Substitutions in a nanobody designed against a ubiquinol-cytochrome c chaperone domain-containing protein

Target sequence: MFLDRWLKPRPAKLAGAKLYASAVGQARSAAFYRDYGVRDSLEGRFELFSLHVIFLVERLKGQGEAAAEASQAVFDAYVKGLDDAFREIGVSDTAVGKKMKKLAGAFYGRLKAYDDAIGGLPETTATREFIARTALEERSEGDAAALTTYVIKVREALAAQPLDALLQGDVTWPNP

Starting nanobody sequence: EVQLVESGGGLVQAGGSLRLSCVASGITISNRIMAWYRQPPGNERDWVATISPTYTFYADSVKGRFTVSRDNAKNTLYLQMNSLEPEDTATYYCWDLRSYIWGQGTLVTVSS

Co-folded model of the target and the binder:
Amino acid sequence: MFLDRWLKPRPAKLAGAKLYASAVGQARSAAFYRDYGVRDSLEGRFELFSLHVIFLVERLKGQGEAAAEASQAVFDAYVKGLDDAFREIGVSDTAVGKKMKKLAGAFYGRLKAYDDAIGGLPETTATREFIARTALEERSEGDAAALTTYVIKVREALAAQPLDALLQGDVTWPNP
Amino acid sequence: EVQLVESGGGLVQAGGSLRLSCVASGITISNRIMAWYRQPPGNERDWVATISPTYTFYADSVKGRFTVSRDNAKNTLYLQMNSLEPEDTATYYCWDLRSYIWGQGTLVTVSS
Repeated sequence: MFLDRWLKPRPAKLAGAKLYASAVGQARSAAFYRDYGVRDSLEGRFELFSLHVIFLVERLKGQGEAAAEASQAVFDAYVKGLDDAFREIGVSDTAVGKKMKKLAGAFYGRLKAYDDAIGGLPETTATREFIARTALEERSEGDAAALTTYVIKVREALAAQPLDALLQGDVTWPNP
Repeated sequence: EVQLVESGGGLVQAGGSLRLSCVASGITISNRIMAWYRQPPGNERDWVATISPTYTFYADSVKGRFTVSRDNAKNTLYLQMNSLEPEDTATYYCWDLRSYIWGQGTLVTVSS
């Protein structure tokens, strides 16, 4: 006796969408703007969204086929989320595609730079410089040291959470 | 075992063209997010282009000159590079998001 539901694994697409929604929820915390000095602008919001997607991609890398599929699904949700966010703030239909492609493309440069920076941990200089350049946009108001501490805390928290929970789209974020 | 093998690099005059290939084994590249990166001599590995099922993305430095594509029947990723400049001199790597695997690289040298 076979049902299509019983023959198919739970789709990585559902898990990816849930993980992305959770990451966006965390990235919208007022603390990043009020306490860490991230600019509350379209650009600052996308830096934080990108950073939290990077955290998930890093956590899922090397964790098997289901995790690899979930990681791609997180990125797919991120690209769609950028398009939706631009439309919600009134960016014209003719401009949305160009803006979305520019920011989504920049993710891959950020992903590589992030990987390089955290490779220097526990020494924090490279990670701090990455944060200053990206999330803080080189602004003097930004607190790169504090935000770097948050990055390390998130990496530790995600590493401690069961892969099976993440593959169901369940993630817990530390306080900013 | 996932493996990515780049080829098609070589010496080319400024203004010339090359097509790089990345043949994949151990995975099927259709519906995957895959990318090209390059490492100029003495520098960090920089992002060049990404292909997803829906979109292509390009670094500003290559937009309009480079095109990423794939042939699912040959399980091969391509980078068509036109209007090459000396600043494009680098080892070019392909990369797969799902496996986080890099190829071995292929050297492109653009002479004046």

The site on this chaperone domain-containing protein was mostly helical, running along target residues Val57 to Val79 and Met100 to Asp116. The nanobody's CDR3 met the target around Lys61, Glu65, Gln72 and Leu111, CDR1 lay against Gln72, and CDR2 reached Phe75, Val79 and Met100 to Gly105. Framework residues covered the target's Tyr108 and Lys112. Numbering is sequential along each chain and follows no antibody scheme.

All structures and effects described here are model predictions, and none has been checked by experiment. Each candidate was made from, and compared with, the best design up to that point, called the working design.

The first candidate, Arg32→Tyr + Ser99→Tyr, was strongly favored by the calculation. In CDR1, Arg32 had only grazed the target's Glu65 and Gln72, whereas Tyr32 lay against target Glu69 and hydrogen-bonded to it. In CDR3, Ser99 had made no lasting contact, and Tyr99 just reached target Glu65, while the binder's Arg98 lost its salt bridge to that glutamate. The larger rings may have improved coverage of this acidic patch, though their shares cannot be separated. Both entered the working design.

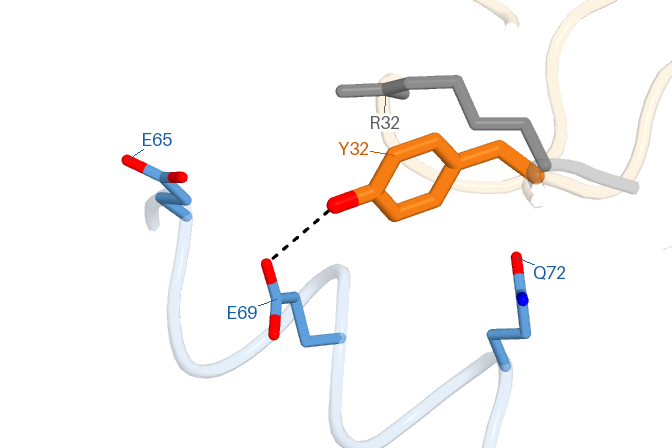
Arg32→Tyr beside target Glu65, Glu69 and Gln72, with the old side chain in gray, the new one in orange and target residues in blue. Throughout, dashed lines are the polar contacts of just the one model drawn; the description keeps to bonds found in a majority of the models.

Leu97→Phe, in CDR3, ranked higher. The leucine had made only glancing contact with target Val57, Ser71 and Gln72. Phenylalanine packed against all three and also reached target Tyr108, which suggests that the larger, flat side chain filled space that leucine had left open. Phe97 was kept.

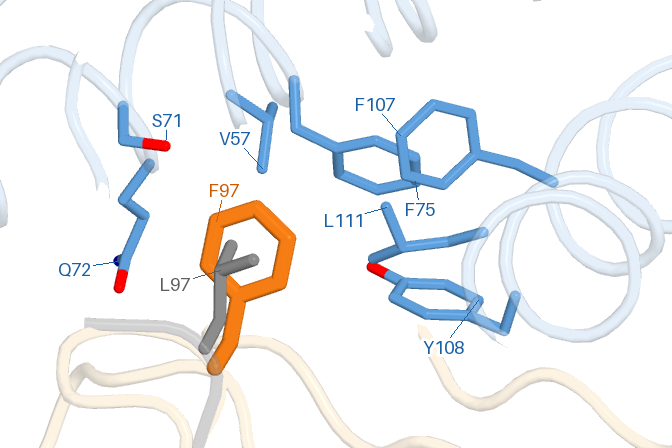
Leu97→Phe among target Val57, Ser71, Gln72, Phe75 and Tyr108.

With Asn31→Thr + Tyr100→Lys, predicted binding was much weaker, and the model could not place the nanobody reliably. Asn31 in CDR1 had formed a backbone hydrogen bond with target Gln72, and Tyr100 in CDR3 had rested on target Val57, Lys61 and Leu111. Threonine retains the backbone groups, so the likelier cause was trading a ring for a positive charge near Lys61, though this pair alone could not establish that. Neither was kept.

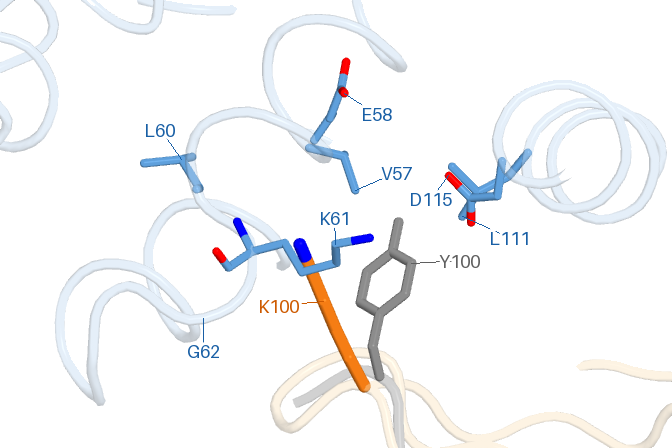
Tyr100→Lys, overlaid on the earlier design's pose, near target Val57, Lys61, Leu111 and Asp115.

Tyr32→Arg + Tyr100→Trp gave a better predicted binder. Trp100 retained the tyrosine's contacts with target Val57, Lys61 and Leu111 and extended to Glu58 and Asp115, as might be expected of a broader ring. The restored Arg32 exchanged the hydrogen bond to target Glu69 for a salt bridge with Glu65. Elsewhere in the binder, Arg98 gained contact with that Glu69, and Ile33 lost its backbone hydrogen bond to target Gln72. Either substitution could have supplied the gain, and both were carried forward alongside Phe97 and Tyr99.

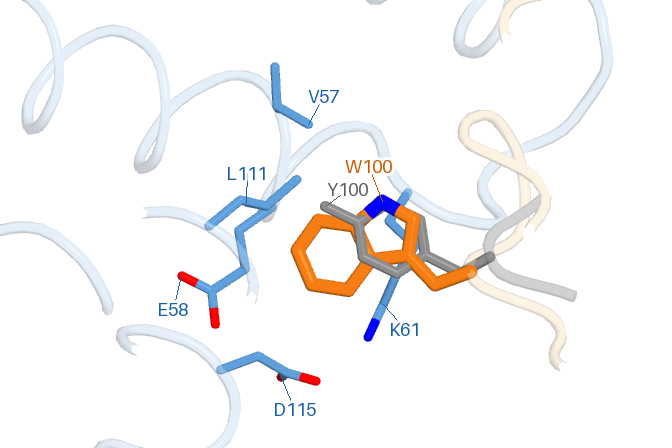
Tyr100→Trp against target Val57, Glu58, Lys61, Leu111 and Asp115.

The calculation strongly disfavored Ile33→Leu + Phe57→Gly, which yielded no dependable pose. Ile33 in CDR1 had sat against target Gln72, Phe75 and Tyr108, while Phe57 in CDR2 had covered target Phe75, Lys101, Ala104 and Gly105. Small residues such as alanine and glycine let a ring lie close to a helix, and removing that ring probably left a gap. The altered branching at position 33 may also have mattered. The pair was dropped.

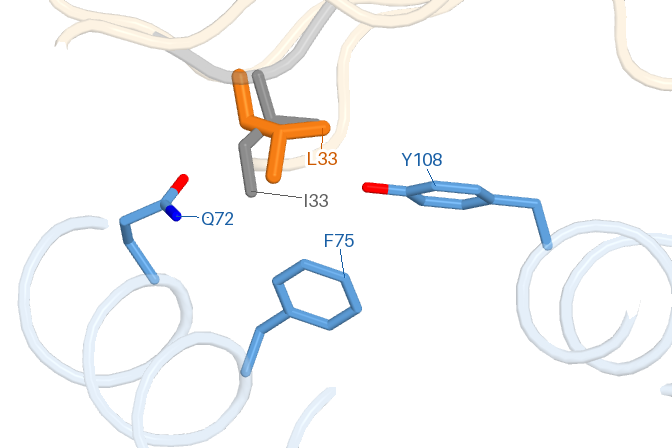
Ile33→Leu next to target Gln72, Phe75 and Tyr108.

Phe97→Glu ranked far lower, with no trustworthy placement on the target. This lone substitution replaced the ring lying among target Val57, Ser71, Gln72 and Tyr108 with a carboxylate. It probably both sacrificed packing and brought a charge into a recess with no nearby counter-charge. Phe97 stayed.

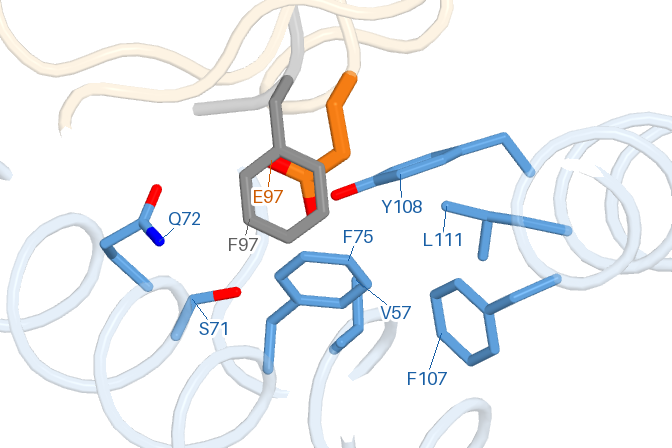
Phe97→Glu amid target Val57, Ser71, Gln72, Phe75 and Tyr108.

Arg98→Met left predicted binding essentially unchanged. Methionine preserved this CDR3 residue's contacts with target Ala68 and Glu69 but could not form the salt bridge to Glu65. The binder's Ile33 recovered its backbone hydrogen bond to target Gln72, and Trp100 lost contact with target Glu58. The charge thus appeared dispensable, perhaps because Arg32 also paired with Glu65 in the working design. With nothing gained, Arg98 remained.

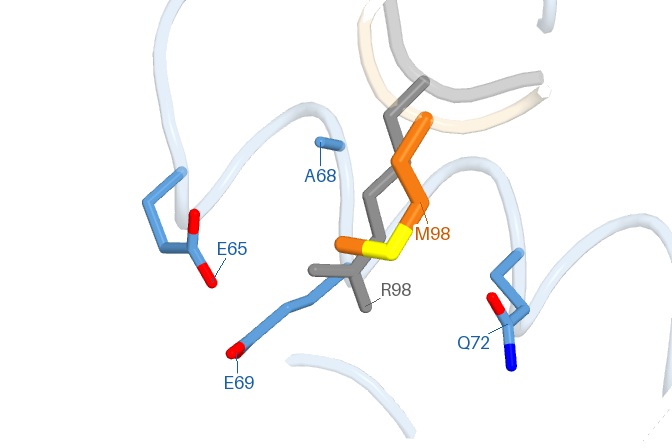
Arg98→Met beside target Glu65, Ala68, Glu69 and Gln72.

For Thr50→Ser + Tyr99→Phe, the predicted effect was negative. Ser50 in CDR2 still touched target Tyr108, and Phe99 settled on target Ala68, where the tyrosine had only brushed Lys61 and Glu65. Other contacts shifted: the binder's Phe57 moved from target Phe75 to Tyr108, Phe97 lost Tyr108, and Trp100 lost target Glu58. Removing a methyl and a hydroxyl may have unsettled the neighboring rings, but which removal mattered was unclear. Neither substitution was adopted.

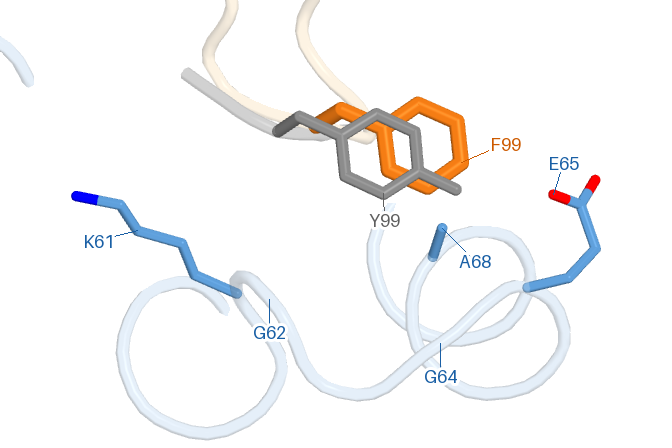
Tyr99→Phe near target Lys61, Glu65 and Ala68.

Trp100→Lys made a much poorer predicted binder, for which no convincing pose emerged. The target's Glu58 and Asp115 might have seemed good partners for lysine, but the tryptophan had also covered target Val57, Leu111 and Lys61. A slender, charged chain probably could not replace that broad contact and may have been repelled by Lys61. This supported the suspicion about lysine in the earlier pair, and Trp100 was retained.

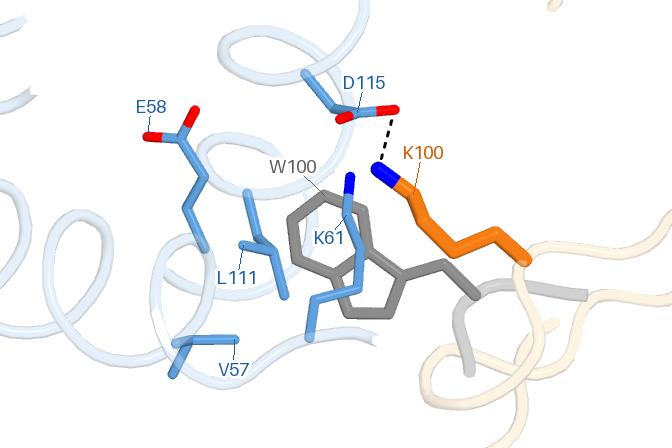
Trp100→Lys among target Val57, Glu58, Lys61, Leu111 and Asp115.

Asn31→Tyr + Trp95→Phe was heavily disfavored by the calculation, and its binding geometry was uncertain. Trp95, at the base of CDR3, had lain against target Tyr108 and Leu111, a hydrophobic surface that a smaller ring might cover less well. A bulky Tyr31 could also have disturbed CDR1 and its backbone hydrogen bond to target Gln72. The two effects could not be distinguished, and the working design stood.

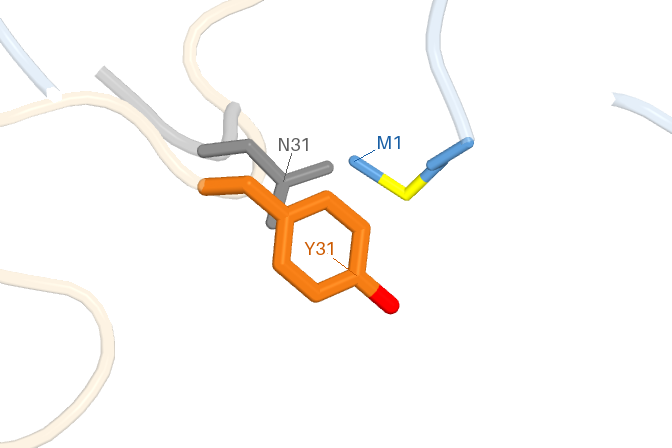
Asn31→Tyr, shown with target Met1.

Predicted binding fell sharply with Pro53→Thr + Tyr55→Arg, both in CDR2, and the model settled on no reliable complex. Pro53 had scarcely touched target Gln72, but Tyr55 had packed against target Val79, Met100 and Lys101. Arginine plausibly suited this nonpolar patch and its neighboring positive charge poorly, while losing proline may have loosened the loop. Both were discarded.

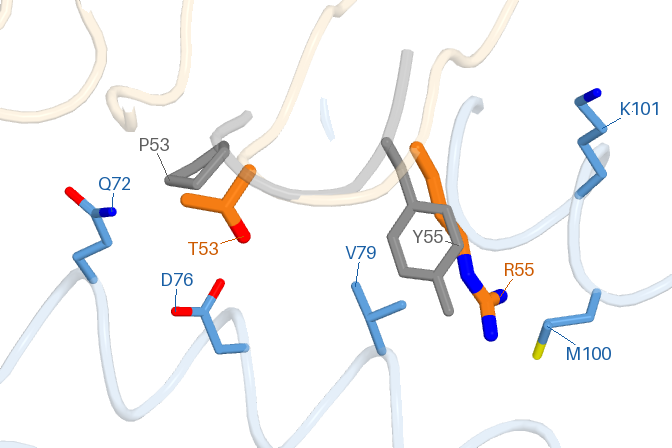
Pro53→Thr + Tyr55→Arg near target Gln72, Asp76, Val79, Met100 and Lys101.

Phe97→Ser + Arg98→Lys ranked much lower. Lys98 maintained the salt bridge to target Glu65 and the contact with Ala68, though not that with Glu69. Ser97 made no persistent contact at all. The binder's Tyr55 also lost target Lys101, and Trp100 lost target Glu58. Since position 98 had tolerated methionine, the missing ring at 97 was the more probable cause. The pair was set aside.

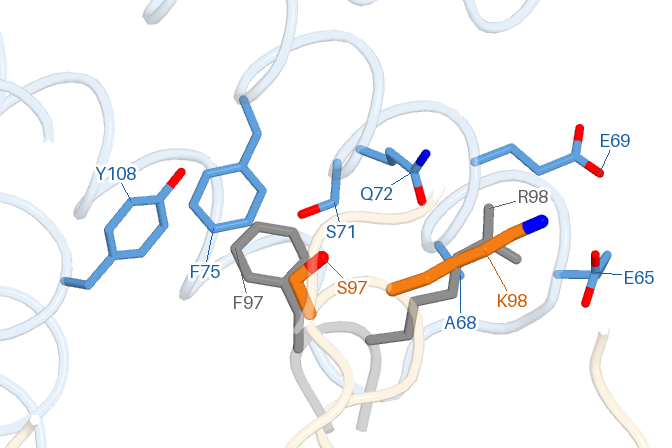
Phe97→Ser + Arg98→Lys with target Glu65, Ala68, Glu69, Ser71, Gln72 and Tyr108.

Phe97→Asn had a large negative predicted effect. Of the phenylalanine's four target partners, asparagine retained only a faint touch on Ser71, and the binder's Tyr55 and Trp100 again lost target Lys101 and Glu58, respectively. Because asparagine is neutral, charge alone seemed unlikely to explain the earlier glutamate result; the position appeared to need nonpolar bulk. Phe97 remained in place.

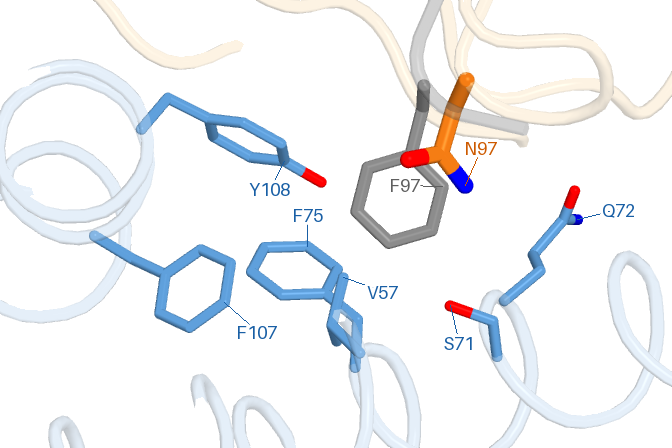
Phe97→Asn among target Val57, Ser71, Gln72, Phe75 and Tyr108.

Phe57→Leu + Trp100→Phe was a far poorer predicted binder and could not be positioned with confidence. Both substitutions preserved hydrophobic character but reduced size, one over target Phe75, Ala104 and Gly105, the other over target Val57, Lys61 and Leu111. Hydrophobicity alone was evidently insufficient at one or both positions, so shape and reach probably mattered too. Neither was taken forward.

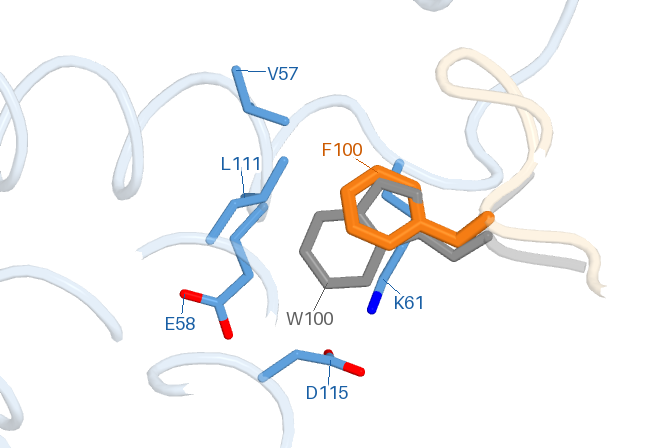
Trp100→Phe against target Val57, Glu58, Lys61, Leu111 and Asp115.

The calculation came out strongly against Ile33→Pro + Phe57→Asn, leaving the pose unresolved. Proline could have distorted the backbone where Ile33 met target Gln72, Phe75 and Tyr108. Asparagine offered a small polar group in place of the ring over target Ala104 and Gly105. Either might have been enough, and the working design was unchanged.

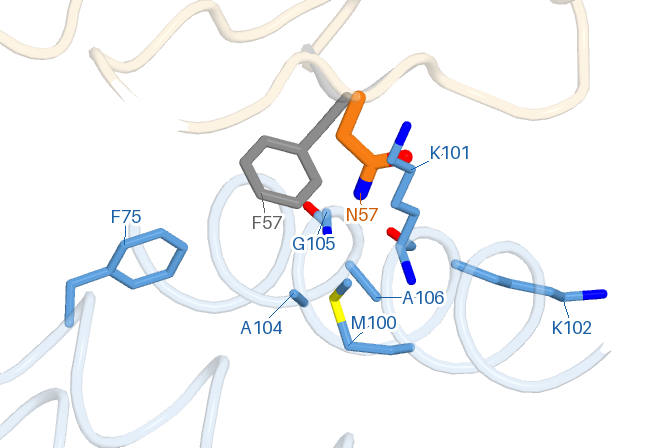
Phe57→Asn, overlaid on the earlier design's pose, near target Phe75, Lys101, Ala104 and Gly105.

With Phe57→Leu + Phe97→Ala, predicted binding was far weaker. Leu57 touched target Ala104 and Tyr108 but gave up Phe75, Lys101 and Gly105, and Ala97 merely grazed target Phe75. The binder's Tyr55 also lost target Met100 and Lys101, and Arg98 lost target Glu69. Removing both rings seemed to loosen the interface well beyond the substituted positions. This pair was not kept.

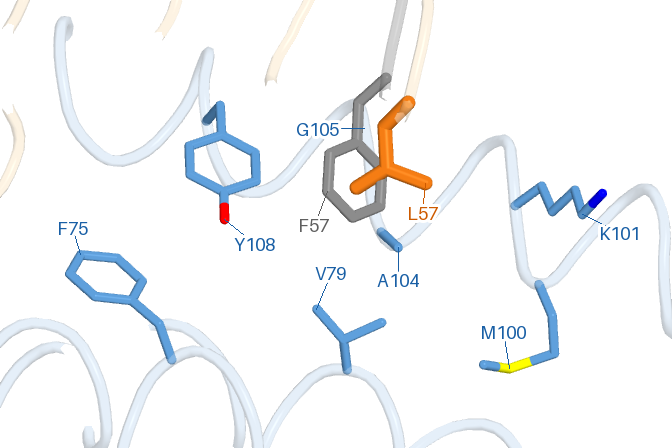
Phe57→Leu near target Phe75, Lys101, Ala104, Gly105 and Tyr108.

The best design overall was the one reached with the fourth candidate. It differed from the start by Leu97→Phe + Ser99→Tyr + Trp at position 100 in place of Tyr, all in CDR3, with Arg32 back in its original place. It ranked far higher than the starting nanobody, and its interface was predicted with confidence.

Final nanobody sequence: EVQLVESGGGLVQAGGSLRLSCVASGITISNRIMAWYRQPPGNERDWVATISPTYTFYADSVKGRFTVSRDNAKNTLYLQMNSLEPEDTATYYCWDFRYWIWGQGTLVTVSS

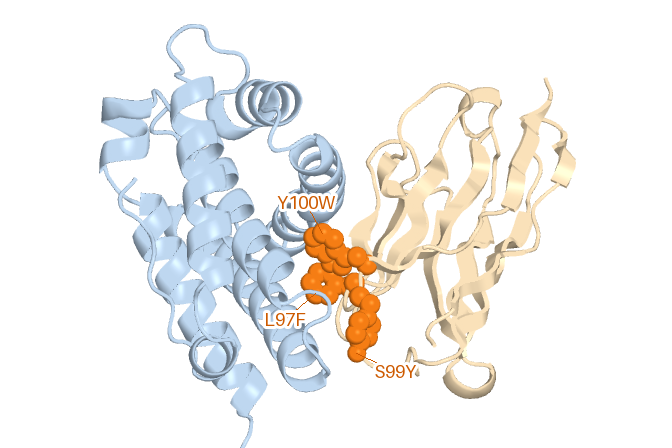
The whole final complex, with the target in pale blue, the binder in pale orange and side chains that differ from the start as orange spheres.

For this target, the predictions favored large aromatic side chains laid against the helices. The clearest case was binder position 97, facing target Val57, Ser71, Gln72 and Tyr108, where phenylalanine ranked above leucine and far above glutamate or asparagine. Position 100 favored a broad ring over target Val57, Lys61 and Leu111, with tryptophan in the best design and lysine strongly disfavored. Every candidate that replaced the binder's Phe57 ranked far lower, though each carried a second substitution. Paired evidence likewise argued for keeping Ile33, Thr50, Tyr55, Trp95 and Tyr99, the last without any clear explanation from its own light contacts.

Charge seemed to matter less. The binder's Arg32 and Arg98 both paired with target Glu65, yet methionine served about equally well at 98. The framework was never varied: Tyr37, Arg45, Trp47 and Trp102 covered target Gly105, Tyr108 and Lys112, Asp60 formed a salt bridge with target Lys102, and Glu44 remained near the like-charged target Asp116. Above all, the predictions favored preserving the rings at binder positions 57, 97 and 100 and avoiding small, polar or charged replacements there, even when an opposite charge lay nearby.